Substitutions in a minibinder against 3-dehydroquinate dehydratase

The starting design was an 83-residue minibinder that sat against 3-dehydroquinate dehydratase through its first helix and fourth strand. All structures and binding effects described here were computed, and none was measured in the laboratory.

Target sequence: MAEAAAAVGLWLAVVNGPNLGRLGRREPGIYGTESWEAIQARLERWWRPRGVALEFFQSNHEGRLVDYLEAAADRGCGGVALNPGALTHQSYVLADCLRALPMPVVEVHLSNIFAREDFRARSLTAPAAWGQVSGLGWLGYHLALEALWRRQRPGGEAEA

Starting binder sequence: SYDDENGRITSVKEYIDDDGDEVLIVKVLDGKAKPHPANASKELAELMNGIIKFLNDEDVLSYEAEIRKRPKGWMQIIVRELN

Computed backbone of the complex, before any changes:
């Protein structure tokens, strides 16, 4: 929060929907093994030296997620890595919110979609998002942030 | 187009699929890959190289990473560990 407010060039939000506040406290095969707090610390360690400020938010409440996202947009948020949880399949309200946001949203799925039928890929929210990431555990959050960072930073400078 | 001295990239595939998506797929086996551009667009190559660097730092050493650039969306990223 403070770095984004202190004129850091880019700040990004990482947002978890329902039942995702207790990551690492449930069976590992569905949500991975690391706690939400550990994931936040890993992401901060990676992105802070790269000039990206991160803000984290989680709610089990659809309306609070919408309120947060709209407030983040008003504060100049440059992009959102969003894991909508179960709202993926049922929230037209969240989908409408995402369509109206001025910043790109990348939807994150922690489950291994390669081992499942594609019905989880039929997200109500995914068509409203700029992109999607499916991967193993917390890696999906990082990959979403990588994509957002590259879109929002000025082009031209190659990484060494 | 493949740097064997520092890389464990065992295959690179790039194509336009039947839906018009630009696809870049990189397979890495048993070690850290050196990032390098494929023949894909600059955007996909840079993103893939960023992913490779991150996975090296996390000691993810055998995987297949796929980026799809959709006409309406920026991308889908799918990573599958091979062990």
């Amino acid at each position: 929060m403070a770095e984004a407010a202190a004129a850091v060039g880019l700040w990004l939000a990482v947002v978890n929907g329902p039942n995702l506040g207790r990551l690492g406290r449930r069976e590992p095969g569905i949500y991975g093994t690391e706690s939400w707090e550990a994931i936040q610390a890993r992401l901060e360690r990676w992105w802070r030296p790269r000039g990206v400020a991160l803000e984290f938010f989680q709610s089990n409440h659809e309306g609070r997620l919408v309120d947060y996202l709209e407030a983040a947009a008003d504060r100049g948020c440059g992009g959102v890595a969003l894991n909508p949880g179960a709202l993926t399949h049922q929230s037209y309200v969240l989908a409408d919110c995402l369509r109206a946001l001025p910043m790109p949203v990348v939807e994150v799925h922690l489950s291994n979609i390669f081992a499942r039928e594609d019905f989880r890929a039929r997200s109500l929210t995914a068509p409203a998002a700029w992109g999607q990431v499916s991967g193993l555990g917390w890696l999906g959050y990082h990959l979403a942030l990588e994509a957002l960072w590259r879109r929002q930073r000025p082009g031209g400078e190659a990484e060494a | 187009s493949y740097d064997d001295e520092n890389g464990r990239i065992t295959s690179v595939k790039e194509y336009i699929d039947d839906d018009g998506d630009e696809v870049l797929i990189v397979k890495v086996l048993d070690g850290k890959a050196k990032p390098h551009p494929a023949n894909a667009s600059k955007e996909l190559a840079e993103l893939m190289n960023g992913i490779i660097k991150f996975l090296n730092d996390e000691d993810v050493l055998s995987y297949e990473a796929e980026i799809r650039k959709r006409p309406k969306g920026w991308m889908q990223i799918i990573v599958r560990e091979l062990n």

Binder strand 4 paired with a target strand, with backbone hydrogen bonds running from M75, I77 and V79 to target Q132 and S134. Along helix 1, binder L47, I51 and F54 rested on a mostly helical surface that included target W46, L143 and A147, while binder E58 formed a salt bridge with target R42. This design served as the first lead.

In the I51H/E81F design, predicted binding was far weaker than in the starting design. I51 had rested on target L143, and E81, on strand 4, had only grazed target L136. The variant could not be placed reliably on the target. A polar histidine may have suited the leucine surface poorly, but neither substitution was tested alone.

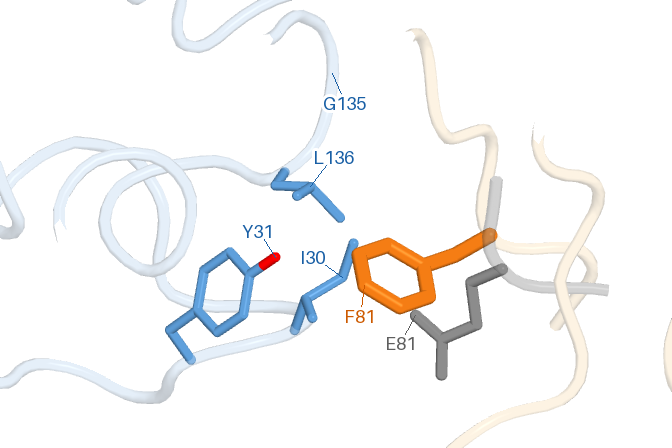
Close-up of E81F with target I30, Y31, G135 and L136, showing the old side chain in gray, the new one in orange and target residues in blue. Here and below, any dashes link polar atoms that lie close in one sampled model; the description keeps to bonds found in a majority of the models.

I77L left predicted binding about where it was and was not kept. Leucine retained the backbone bonds to target Q132 and S134 and the contact with V133, and also reached L143. Elsewhere, binder W74 and V79 gained contacts while I78 lost target F114. Either aliphatic side chain appeared to fit.

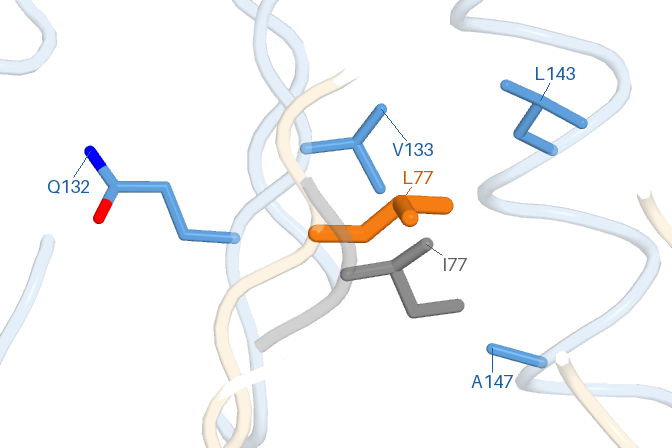
Close-up of I77L with target Q132, V133, L143 and A147.

The computed effect of L47M/F54S on binding was negative. On helix 1, L47 had lain against target E146, A147 and R150, and F54 against target W46, L139 and H142. No dependable pose emerged for the variant. A small, polar serine probably left that greasy patch uncovered, though the methionine could also have contributed.

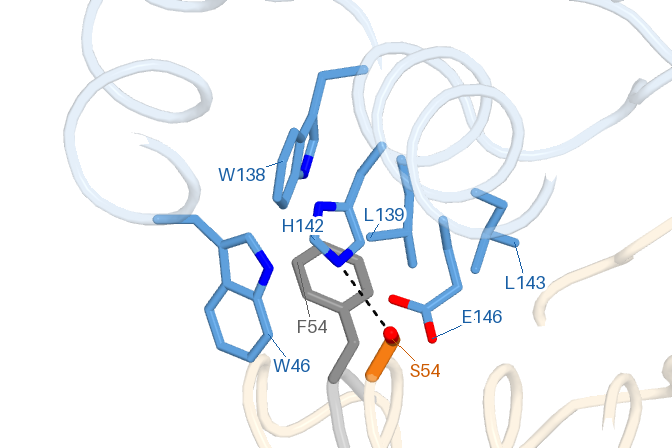
Close-up of F54S with target W46, W138, L139, H142, L143 and E146.

The predicted affinity of W74F/M75L exceeded that of the starting design, and it became the current lead. Where W74 had contacted only target W130, F74 lay against R120, A129, W130, G131 and Q132. Binder L75 kept methionine's contacts with target W130 and Q132 and added a backbone hydrogen bond to W130. The smaller ring and branched leucine may have let strand 4 seat more closely, but the credit belonged to the pair.

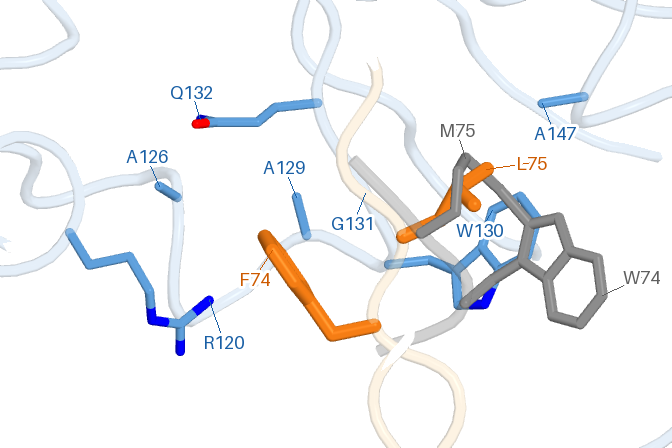
Close-up of W74F/M75L with target R120, A126, A129, W130, G131, Q132 and A147.

With G50N, modelled binding was greatly diminished. This helix 1 glycine had just brushed target E146 and R150. Asparagine held no stable contact, and binder L47 came away from target E146, A147 and R150. The helix probably approached the target too closely here to leave room for the added side chain.

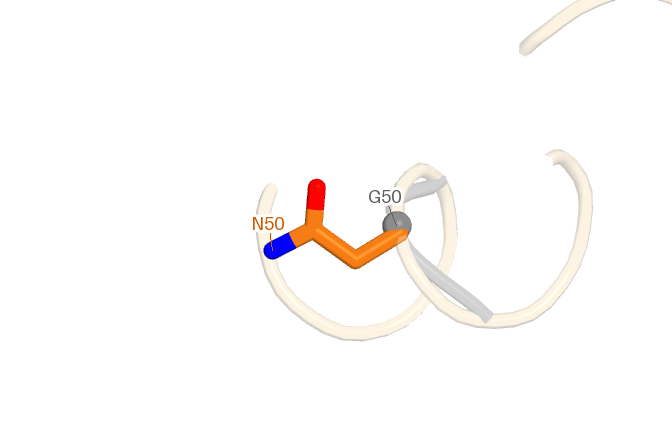
Close-up of G50N, with the earlier binder overlaid on the variant's pose and no target residues drawn.

When R80E was introduced, the prediction was essentially no change in binding, and the current lead stood. The strand 4 arginine had leaned on target N112, which glutamate only skimmed, and binder F74 lost touch with target R120. Tolerance of a reversed charge suggested that this position contributed little.

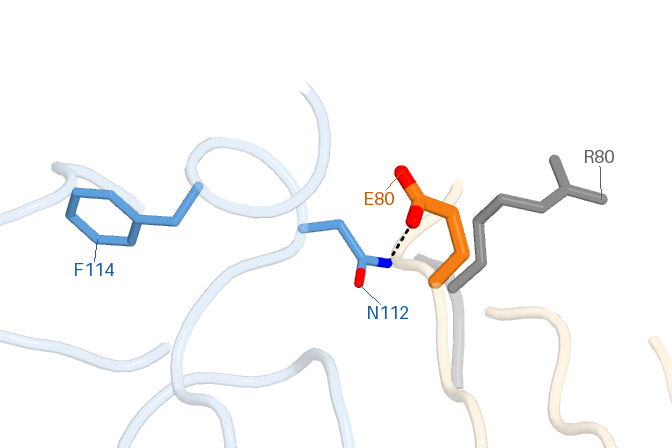
Close-up of R80E with target N112 and F114.

The F74Q design was predicted to bind about as strongly as the current lead, which kept F74. The ring's broad contact with target R120 and A129 through Q132 gave way to a hydrogen bond to the A129 backbone. That polar bond may have compensated for the lost packing.

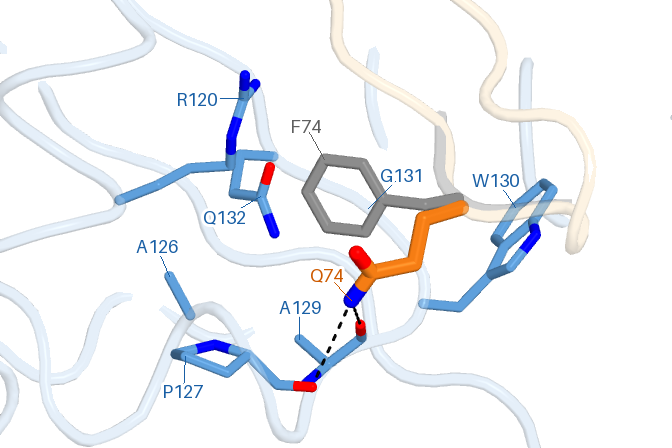
Close-up of F74Q with target R120, A126, P127, A129, W130, G131 and Q132.

L75K sent predicted binding sharply downward. Lysine retained the backbone bond to target Q132 but lost both the packing and the backbone bond with W130. Binder F74 also left target R120, and binder E43 came near the like-charged target E157. A charged side chain was probably a poor replacement for leucine's nonpolar surface here, loosening this end of the strand.

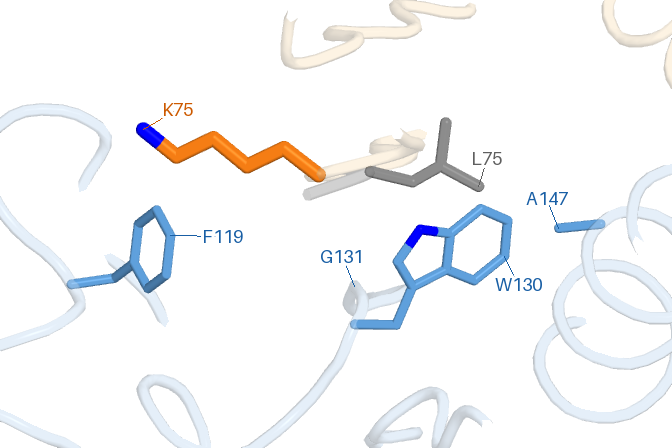
Close-up of L75K with target F119, W130, G131 and A147.

K72D had a positive effect on computed binding and joined W74F/M75L in the current lead. Neither lysine nor aspartate at this binder loop position made lasting contact with the target, so the contacts did not explain the gain.

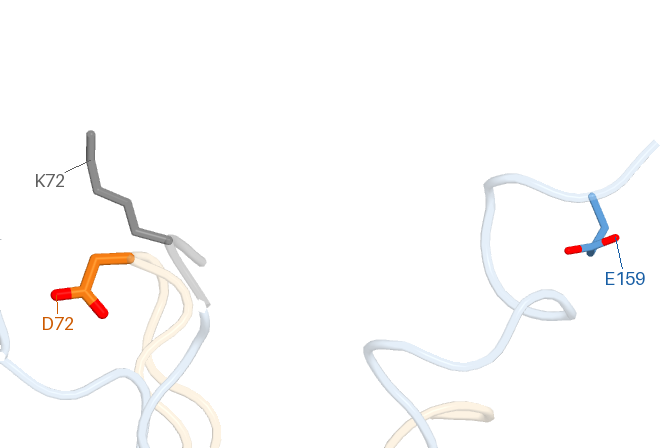
Close-up of K72D with target E159.

The affinity predicted for F54I surpassed that of the current lead, and the substitution was carried forward. Isoleucine stayed against target W46 and H142, gave up L139, and picked up L143 and E146. A compact, branched hydrophobic group seemed to fit between these target helices better than a flat ring. This was also consistent with the earlier setback involving serine, which offered little nonpolar surface.

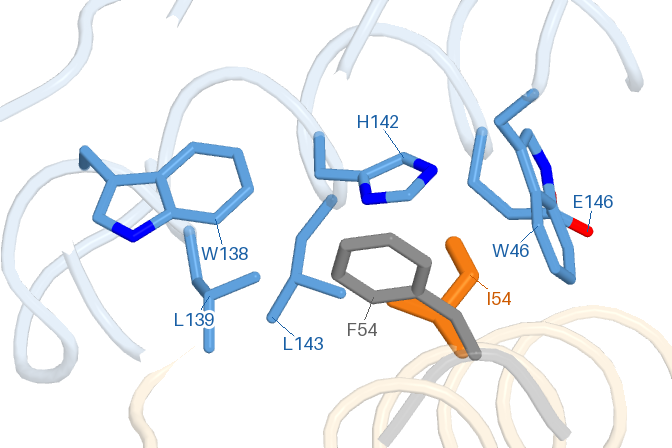
Close-up of F54I with target W46, W138, L139, H142, L143 and E146.

With E43K/Q76R, modelled binding was roughly preserved, and the pair was not adopted. On helix 1, K43 reached target E157, whereas glutamate had had no regular partner. On strand 4, R76 traded glutamine's hydrogen bond to target Q132 for packing against F114. The salt bridge from binder E46 to target R150 also disappeared, so gains and losses may have cancelled.

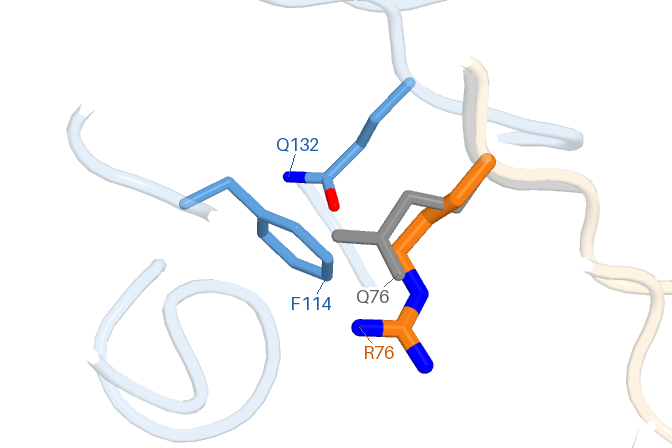
Close-up of Q76R with target F114 and Q132.

Introducing R70K brought no appreciable change in predicted binding, so arginine stayed. On strand 3, it had sat near the like-charged target R120, while lysine made no persistent contact. Binder E58 also gained a salt bridge to target R45. Both changes looked favorable electrostatically, yet they produced no clear benefit.

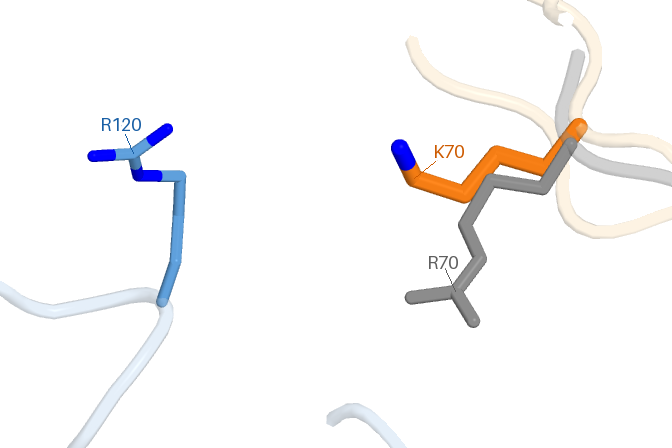
Close-up of R70K with target R120.

In the I51V design, expected binding was about as strong as in the current lead, which retained I51. Valine rested on target L143 just as isoleucine had, suggesting that a slightly smaller hydrophobic group was enough at this point on helix 1.

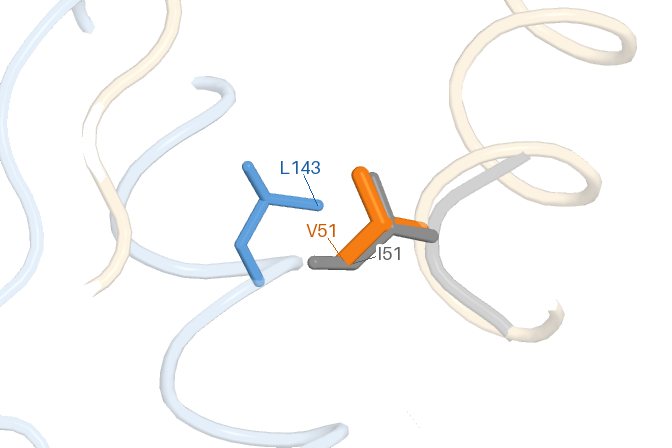
Close-up of I51V with target L143.

L75I moved predicted binding neither clearly up nor down, and leucine remained. Isoleucine preserved the backbone bonds to target W130 and Q132 along with the packing against W130. Set beside the lysine result, this implied that nonpolar character mattered more than the position of the branch.

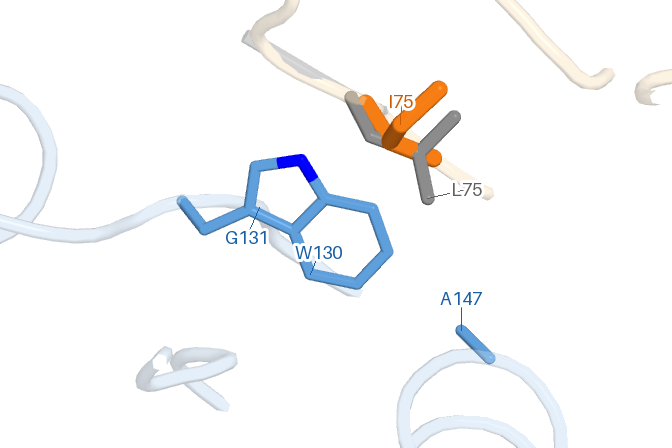
Close-up of L75I with target W130, G131 and A147.

The modelled effect of A38F on binding was positive, and it entered the current lead. This binder loop position had no consistent target contact with either alanine or phenylalanine. The ring might have steadied the binder's own fold, but the interface contacts offered no explanation.

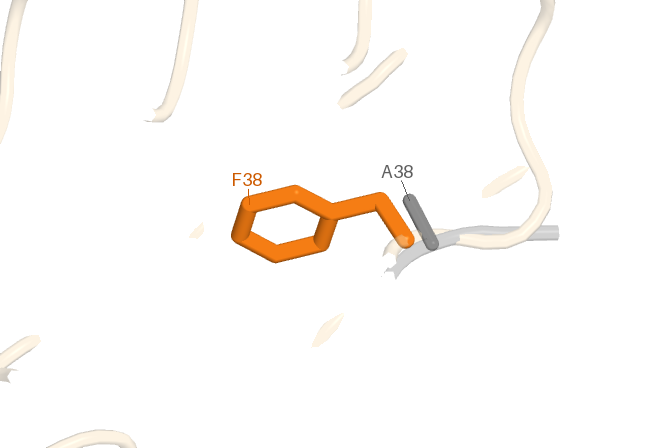
Close-up of A38F, with no target residue near enough to be drawn.

The best design overall was A38F/F54I/K72D/W74F/M75L. It was predicted to bind far better than the starting design, and its interface was modelled with confidence.

Final binder sequence: SYDDENGRITSVKEYIDDDGDEVLIVKVLDGKAKPHPFNASKELAELMNGIIKILNDEDVLSYEAEIRKRPDGFLQIIVRELN

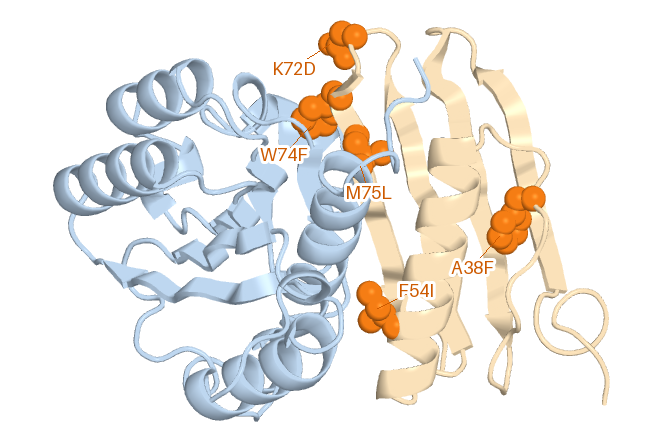
The whole final complex, with the target in pale blue, the binder in pale orange and side chains that differ from the start as orange spheres.

Taken together, the predictions favored a binder strand whose backbone paired with target W130, Q132 and S134 through positions 75, 77 and 79, with leucine or isoleucine at 75 and 77. Binder position 74 accepted either phenylalanine for packing or glutamine for hydrogen bonding. On the binder helix, they favored an aliphatic face: leucine retained at 47, isoleucine or valine at 51 against target L143, and isoleucine at 54 against target W46 and H142. Salt bridges from binder E46 and E58 to target arginines flanked that face. Binder D72 and F38 helped without evident contact, while the substitutions at 43, 70, 76 and 80 made little difference. The predictions argued most clearly against lysine at 75 and asparagine in place of glycine at 50 and, less certainly because those substitutions came in pairs, against polar residues at 51 and 54.